User: The target is a DUF397 domain-containing protein from Actinomycetes.

Target sequence: MEAREKADLYDLDLSEVVWKSAPGSDPHNRIEVADLPLGAKALRNPSDPEGTVLRYTAAEWRAFVDGAKDGEFAPR

Starting minibinder: MSEFERELEKLKKRIREEFAGYPALDYMLRFAESVMKKAKKIPEVNYADFGALIFEAFKLIIQAGADKSEEIFAELIEFLVEEDEEN

Here is the predicted structure of the unmutated complex.
Amino acid sequence: MEAREKADLYDLDLSEVVWKSAPGSDPHNRIEVADLPLGAKALRNPSDPEGTVLRYTAAEWRAFVDGAKDGEFAPR
Amino acid sequence: MSEFERELEKLKKRIREEFAGYPALDYMLRFAESVMKKAKKIPEVNYADFGALIFEAFKLIIQAGADKSEEIFAELIEFLVEEDEEN
């Protein structure tokens, strides 16, 4: 089930997705996030349009964000 | 050693080897461990595949600005957490 969900995810056409970034971030040095169907997410480096676009299932994304919330990742 | 422990240690070793010398290295190691622990709650998760996905996110951050990688990482995480808390 996860393998097919992942395969379907990488078959999506991303030409019309909306990429978001942190307010005030430098467009030459940032990562962008897009919402995909069914709660999935995509990450990209907008300065490398030929680069790999990472795609997370909803479950993978939940773990990614929840792990970030539990950790001590404040900038210093 | 469990599969979780094996794959976490592989991921940490790969991070240390690939990203040695970058300012974000300690953040990457702590982030990877925290996120992999959350993956234990995903039914039928493939830890190796999820670990690779985490590693590739770090590669994106380095590609976006190796000399600013710590700032880019922190900025992204703060944004993702804030977006998640909107609803």
């Amino acid at each position: 089930m996860e393998a097919r969900e992942k395969a379907d995810l990488y078959d999506l056409d991303l030409s019309e997705v909306v990429w978001k970034s942190a307010p005030g971030s430098d467009p030459h040095n940032r990562i962008e996030v897009a919402d995909l169907p069914l709660g999935a997410k995509a990450l990209r480096n907008p300065s490398d349009p030929e680069g790999t676009v990472l795609r997370y299932t909803a479950a993978e994304w939940r773990a990614f964000v929840d792990g970030a919330k539990d950790g001590e990742f404040a900038p210093r | 050693m469990s599969e979780f422990e094996r794959e976490l240690e592989k991921l940490k070793k790969r991070i240390r080897e690939e990203f040695a010398g970058y300012p974000a290295l300690d953040y990457m190691l702590r982030f990877a461990e925290s996120v992999m622990k959350k993956a234990k709650k995903i039914p039928e998760v493939n830890y190796a595949d999820f670990g690779a996905l985490i590693f590739e996110a770090f590669k994106l951050i380095i590609q976006a600005g190796a000399d600013k990688s710590e700032e880019i990482f922190a900025e992204l995480i703060e944004f993702l957490v804030e977006e998640d808390e909107e609803n």

Every structure and binding outcome here is computed, not measured.

The first step makes F50->H, L60->F, G65->W and F79->Q in the binder. On the target, F50 touches E60 and A63; L60 meets L43, R44 and L54; G65 grazes N29; and F79 covers K20 through P23. Is this predicted to be a worse binder than the start?

Expert: Yes, far worse. No reliable pose emerges, so there are no new contacts to read. Disturbing three hydrophobic contacts together may remove too much support.

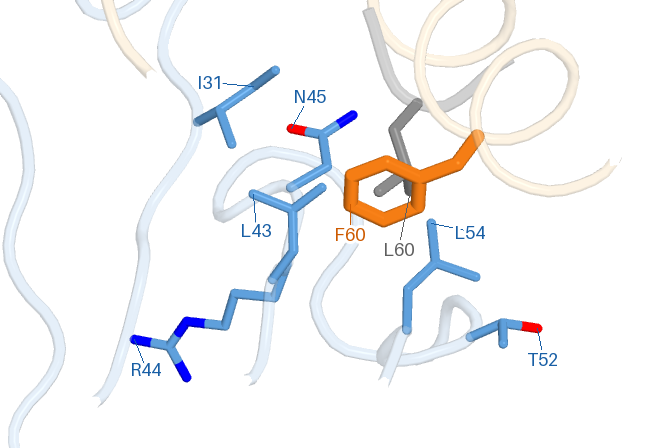
L60->F, with the old side chain gray, the new one orange and target residues, including L43, R44 and L54, blue. In every panel, a dashed line is a polar contact in that particular model; a bond that most other predictions lack is treated as absent in the text.

User: Binder L53, in helix 3, touches target L54 and Y56. Is L53->W predicted to bind more strongly or weakly than the start?

Expert: More weakly. Tryptophan reaches target K6, Y56 and E60, but contacts with target N29 disappear elsewhere. Its bulk may nudge the binder out of register.

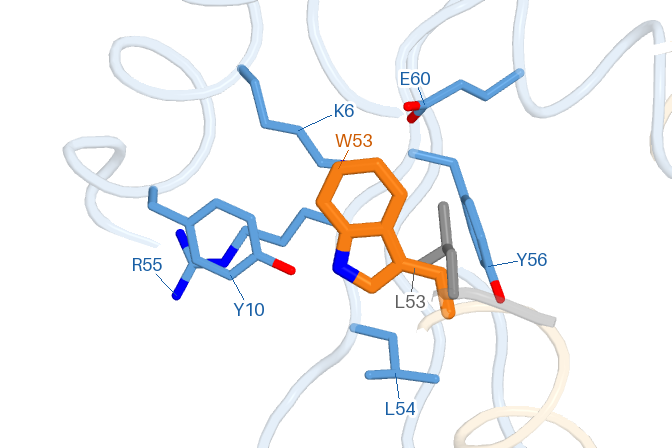
L53->W beside target K6, L54, Y56 and E60.

User: Binder V35, in helix 2, rests against target F64 and G67. How does V35->A fare in the predictions?

Expert: It fares better and is carried forward. Alanine only grazes the target, while binder I42 gains target R62 and binder I54 gains target F64. A smaller side chain probably lets the helices settle together.

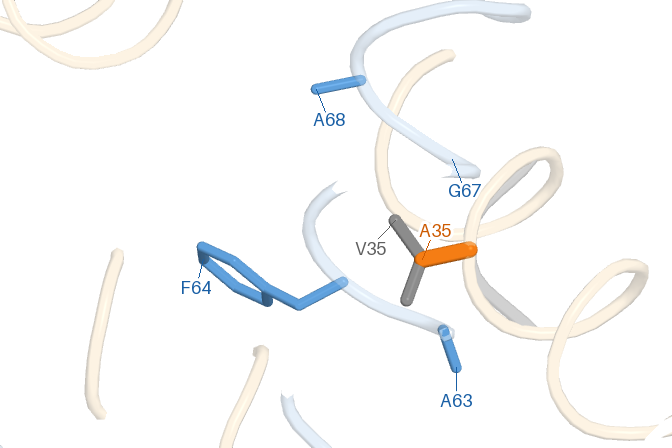
V35->A facing target A63, F64, G67 and A68.

User: Next are K38->Y, F50->Y, L60->N and E83->S. K38 and E83 form salt bridges with target D70 and K20, while F50 and L60 provide helix 3 packing. Does this reduce the predicted hold?

Expert: Yes, relative to the best design so far. Both tyrosines make hydrogen bonds, but both salt bridges vanish, and N60 trades target L43, R44 and L54 for N45. The new polar contacts apparently cannot repay those losses.

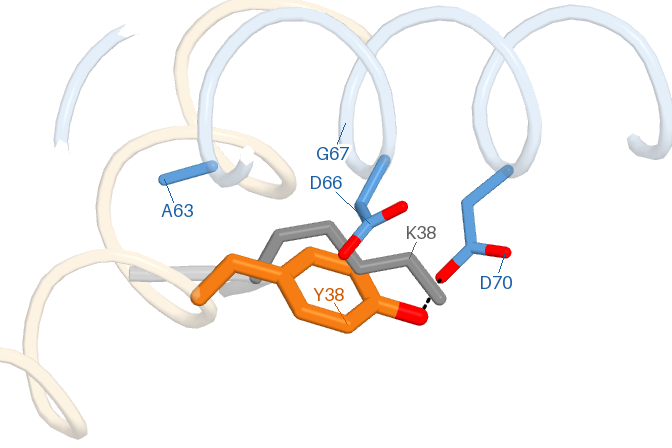
K38->Y near target D66 and D70.

User: Is the binder predicted to be worse after F50->W, L60->K, I61->R and E75->R? Among their partners, F50 has target F64, L60 target L43, I61 target I31, and E75 target A22 and S25.

Expert: Yes, far worse, with no dependable placement on the target. Putting positive charges against nonpolar side chains is a plausible cause, though no mutation is isolated.

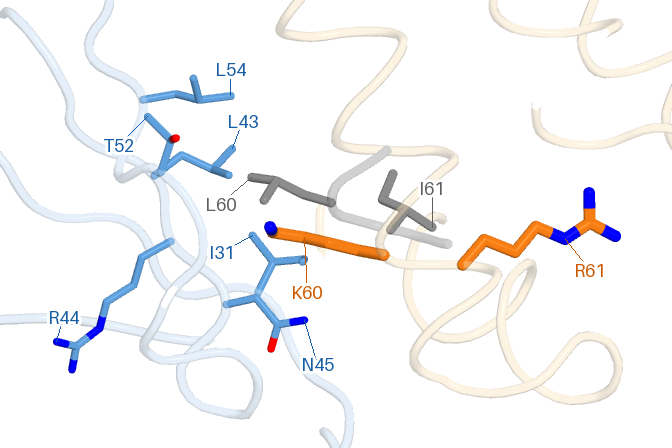
L60->K and I61->R near target I31, L43 and L54.

User: Is predicted binding stronger or weaker with A64->L, I72->R, L76->V and L80->E? A64 and I72 contact target N29, L76 meets target I31, and L80 sits against target V33, W61 and F64.

Expert: Much weaker. L64 spreads across target N29 through I31, V76 keeps its partner, and R72 disengages. E80 pairs with target K41, but burying a carboxylate beside target V33 and W61 probably costs more than that returns.

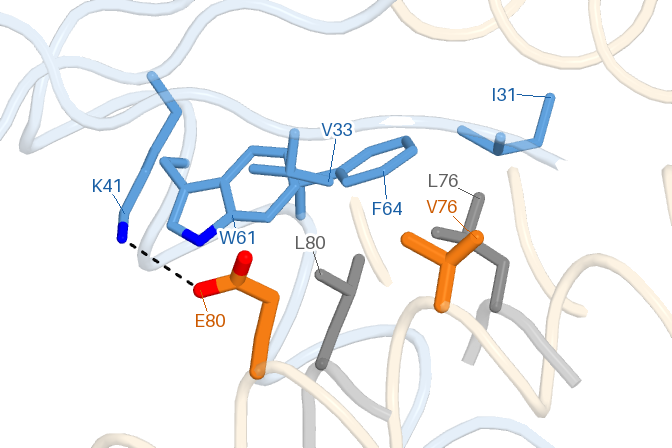
L80->E and L76->V among target I31, V33, K41 and W61.

User: How does the modelled binder fare with Y27->L, A35->V, I42->N and L76->A? Y27 touches target F73, A35 grazes the target helix, I42 meets target R62 and A63, and L76 meets target I31.

Expert: It fares worse. L27 keeps its partner and V35 again presses on target F64 and G67, but N42 and A76 make little or no contact. Lost packing and the reversal of a helpful mutation could both contribute.

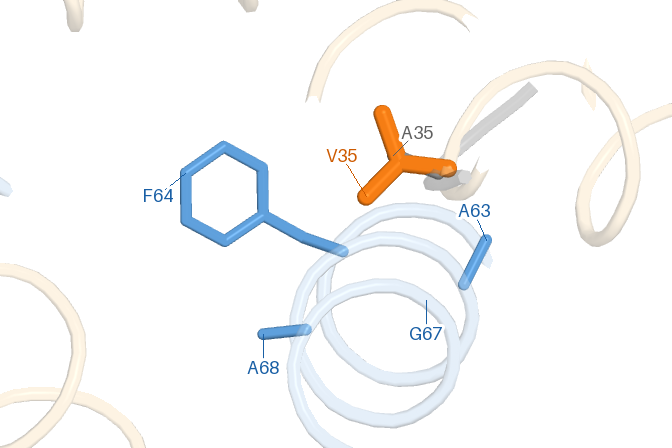
A35->V opposite target F64 and G67.

User: Do V45->T, L53->V, L80->K and E83->I loosen the expected hold? V45 touches target A59 and E60, L53 meets target Y56 and E60, L80 occupies the patch around target W61, and E83 pairs with target K20.

Expert: Yes, the predicted hold is reduced. T45 only brushes target E2, V53 loses the backbone hydrogen bond to target Y56, and I83 swaps the salt bridge for contact with target A58. K80 lies near target K69, where like charges probably repel.

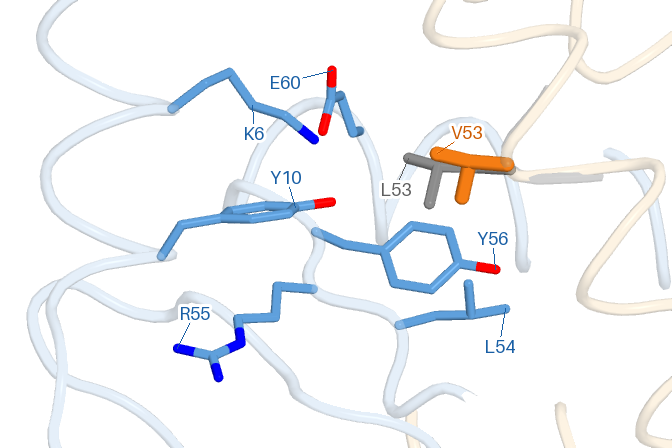
L53->V near target L54, Y56 and E60.

User: Is it a worse predicted binder after S34->A, E44->V, A57->V and I72->Q? S34 hydrogen-bonds to the backbone of target G67, E44 grazes target A59, A57 touches target F64, and I72 meets target N29.

Expert: Yes, worse. V57 adds target L43 and Y56, but A34 loses the hydrogen bond, Q72 disengages, and binder Y27 and F31 leave target F73. The extra packing may come at the expense of fit elsewhere.

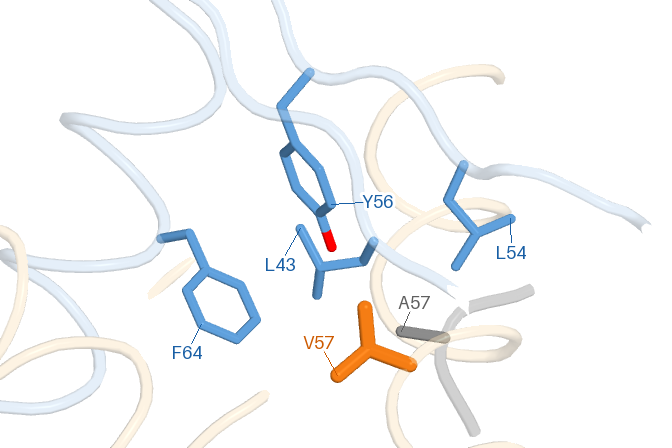
A57->V among target L43, Y56 and F64.

User: Now come E44->I, V45->N, N46->M and A64->Q. In the binder's loop, E44 and V45 lie by target A59 and N46 is free; A64 makes a backbone hydrogen bond to target N29. Is predicted binding stronger or weaker?

Expert: Much weaker. Q64 hydrogen-bonds to target R30 and N45, and M46 reaches target E2, yet binder positions 42, 44 and 45 lose contacts. The loop's nonpolar grip may matter more than added hydrogen bonds.

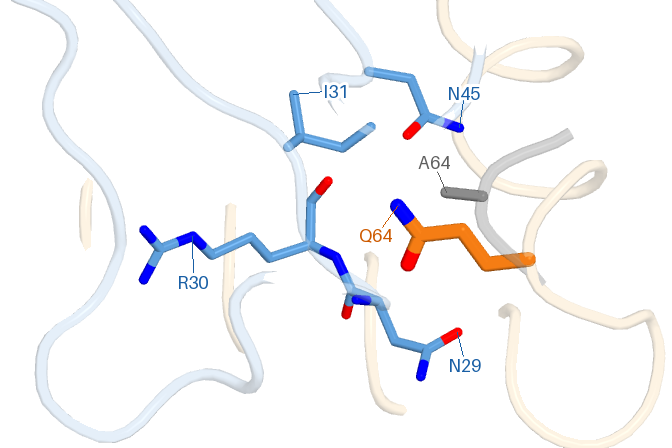
A64->Q beside target N29, R30 and N45.

User: How do N46->D, I77->M, E78->N and L80->V fare computationally? N46 and E78 lack stable partners, while in helix 4, I77 touches target A68 and L80 meets target V33, W61 and F64.

Expert: They fare better, and all four join V35->A in the best design so far. M77 spans target F64, A68 and F73; N78 hydrogen-bonds to the backbone of target F73; and V80 meets target W61, F64 and V65. D46 stays free. Flexible methionine and compact valine may fit this aromatic surface better, but the credit cannot be divided.

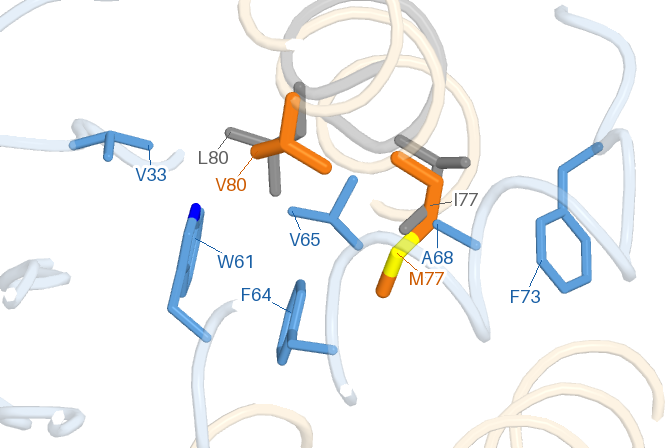
L80->V and I77->M against target W61, F64, V65, A68 and F73.

User: Do V45->R, G65->T, N78->F and D84->E reduce the modelled hold? V45 touches target A59 and E60, G65 grazes target N29, N78 has its backbone partner, and D84 bridges to target R62 and K69.

Expert: Yes, greatly, and the pose shifts. F78 turns to target S21 through P23, R45 and T65 make only glancing contact, and E84 keeps one salt bridge while lying near target D66. Several binder residues leave target F73, which probably contributes.

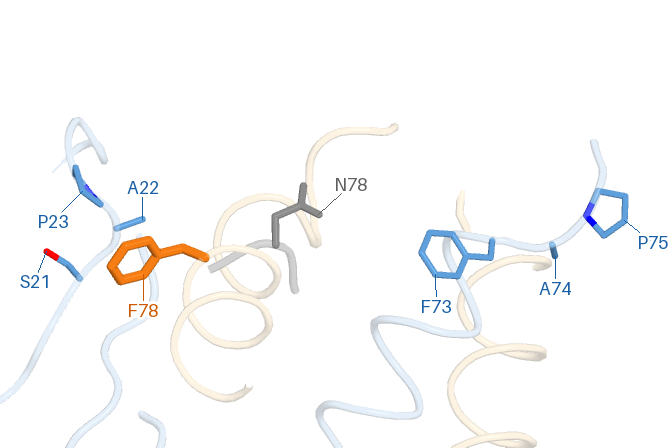
N78->F with target S21, A22, P23 and F73.

User: Is the binder expected to be worse after R30->P, F31->H, N78->I and F79->G? R30, F31 and N78 all contact target F73, F31 also meets target F64, G67 and A68, and F79 covers target K20 through P23 and V33.

Expert: Yes, far worse, in a different pose. H31 touches target E72, while the other three make little or no contact. Proline and glycine tend to destabilize helices, likely compounding the loss of two phenyl rings.

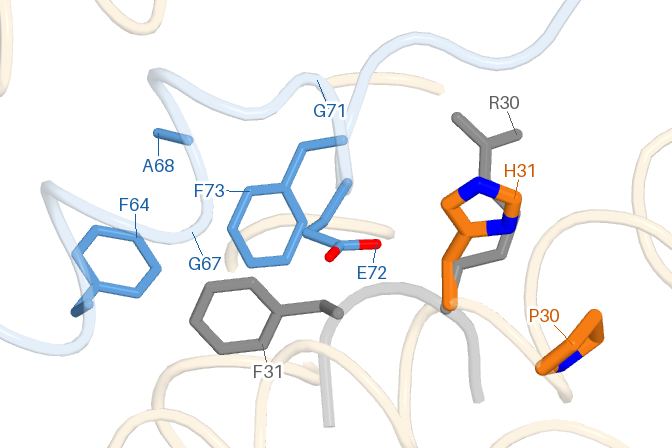
F31->H and R30->P near target F64, E72 and F73.

User: Is predicted binding stronger or weaker with I42->S, F50->I, L76->E and E85->K? I42 touches target R62 and A63; F50 meets target Y56, E60, A63 and F64; L76 meets target I31; and E85 grazes target K69.

Expert: Much weaker. S42 and K85 have no lasting partners, and I50 retains only target E60. E76 hydrogen-bonds to the backbone of target I31, apparently too little to replace the hydrophobic packing.

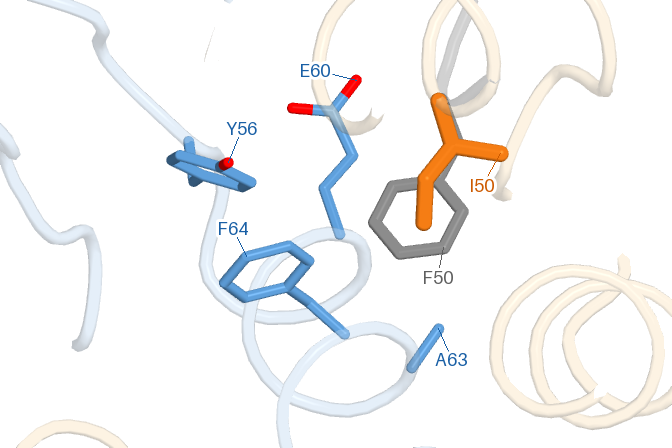
F50->I among target Y56, E60, A63 and F64.

User: How do the predictions treat K38->E, A39->Q, F73->S and F79->D? K38 pairs with target D70, A39 grazes target A63, binder F73 touches the target's own F73, and F79 covers the loop around target A22.

Expert: This variant fares far worse, and no trustworthy pose forms. Glutamate could repel target D66 and D70, and two aromatic contacts are removed, but without a pose these remain inferences.

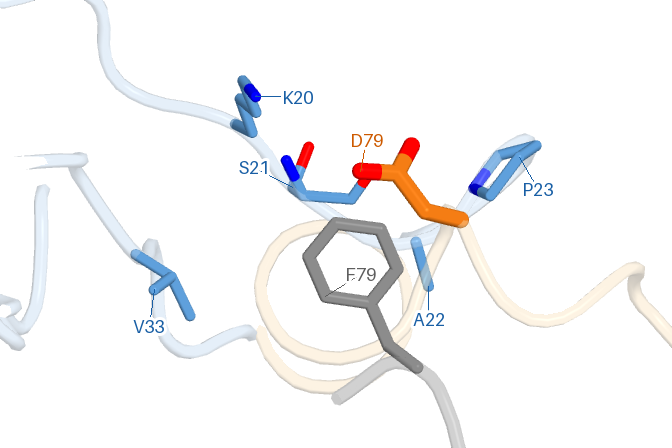
F79->D laid onto the earlier design's pose, near target K20 through P23 and V33.

User: Do L11->V, A57->L, M77->I and V80->L weaken the predicted hold? L11 has no target partner, A57 lightly touches the patch around target Y56, and M77 and V80 both meet target F64.

Expert: Yes, it is reduced. V11 stays free, L57 touches target F64, I77 keeps only target A68, and L80 trades target V65 for V33. This fits a preference for M77 and V80, although the other mutations blur the test.

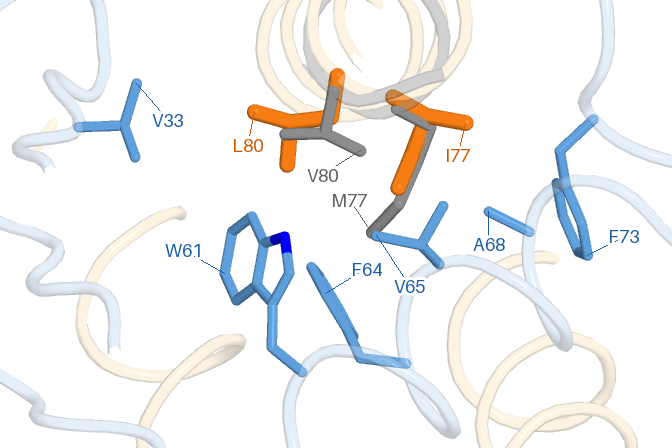
V80->L and M77->I near target V33, F64, A68 and F73.

User: Binder D67 sits in a loop without a regular target partner. Is D67->E predicted to bind worse?

Expert: No, about the same, and it is not kept. E67 also stays free, as might be expected for a conservative swap outside the interface, although binder R30 loses target F73.

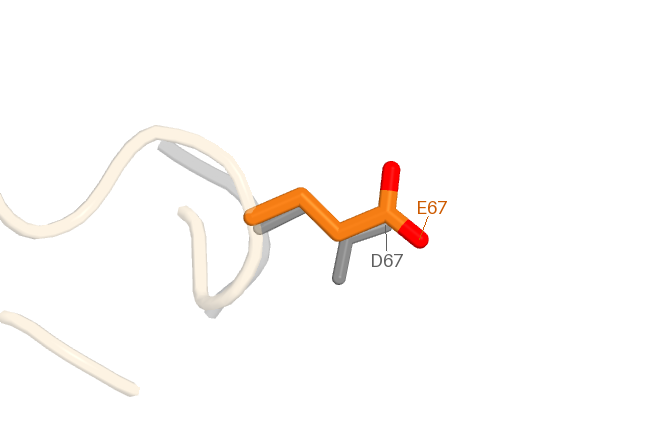
D67->E, with no target residue close enough to draw.

User: Is predicted binding stronger or weaker with S34->L, A52->D, A57->D and E71->K? S34 touches target G67, A52 is free, A57 grazes target L43, L54, Y56 and F64, and E71 meets target R76.

Expert: Stronger, and all four are kept. L34 contacts target D70, while D57 lies against target L54 and hydrogen-bonds to target Y56. D52 and K71 have no stable partners, and binder L60 gains target I31 and N45. Aspartate may satisfy the tyrosine hydroxyl as valine and leucine cannot, though none is tested alone.

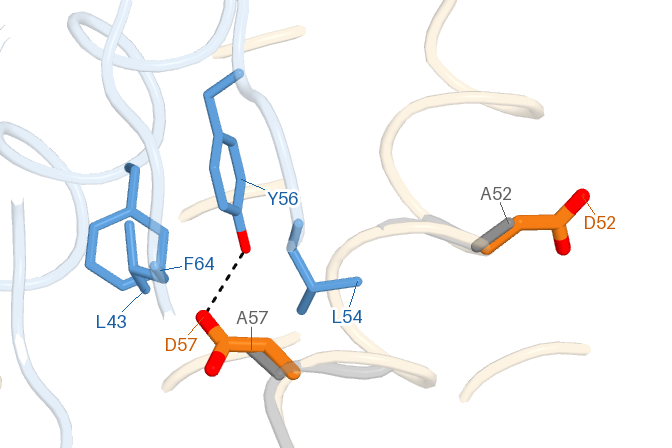
A57->D and A52->D with target L43, L54, Y56 and F64.

User: Which design is best overall, and what does this target want?

Expert: The best carries S34->L, V35->A, N46->D, A52->D, A57->D, E71->K, I77->M, E78->N and L80->V. It is predicted to bind far better than the start, with a confidently modelled interface.

Its sequence: MSEFERELEKLKKRIREEFAGYPALDYMLRFAELAMKKAKKIPEVDYADFGDLIFEDFKLIIQAGADKSEKIFAELMNFVVEEDEEN

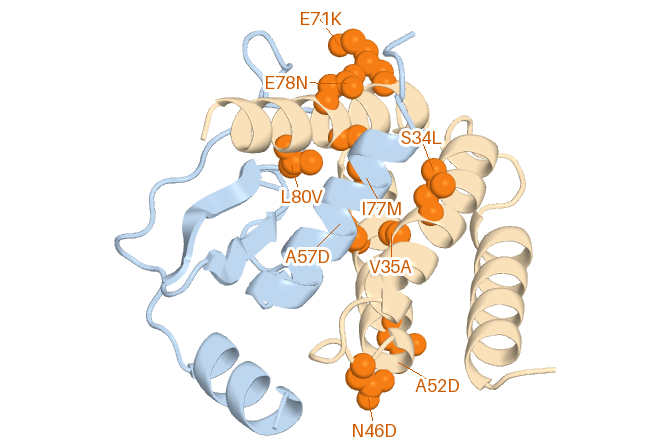
The final complex, with the target pale blue, the binder pale orange and side chains that differ from the start as orange spheres.

The predictions favor a closely fitted hydrophobic face. Binder F31, F50, M77 and V80 surround target F64, while binder Y27, F31 and M77 help enclose target F73. Binder L53, L60, I61 and L76 cover target Y56, L54, L43 and I31 between them. Binder F79 supplies a ring for the loop around target A22, and nonpolar I42 and V45 rest against the target helix. Size matters: single mutations favor alanine over valine at binder position 35, and leucine over tryptophan at 53.

Polar groups are favored where they have partners. Binder K38 pairs with target D70, E83 with target K20, and D84 with target R62 and K69. Binder D57 and N78 hydrogen-bond to target Y56 and the backbone of target F73, respectively.

The predictions disfavor charges at binder positions 60, 61, 76 and 80, loss of the phenylalanines at 31, 50 and 79, and helix breakers along the interface. Most of that evidence comes from grouped mutations, so it supports the overall pattern more firmly than any single substitution.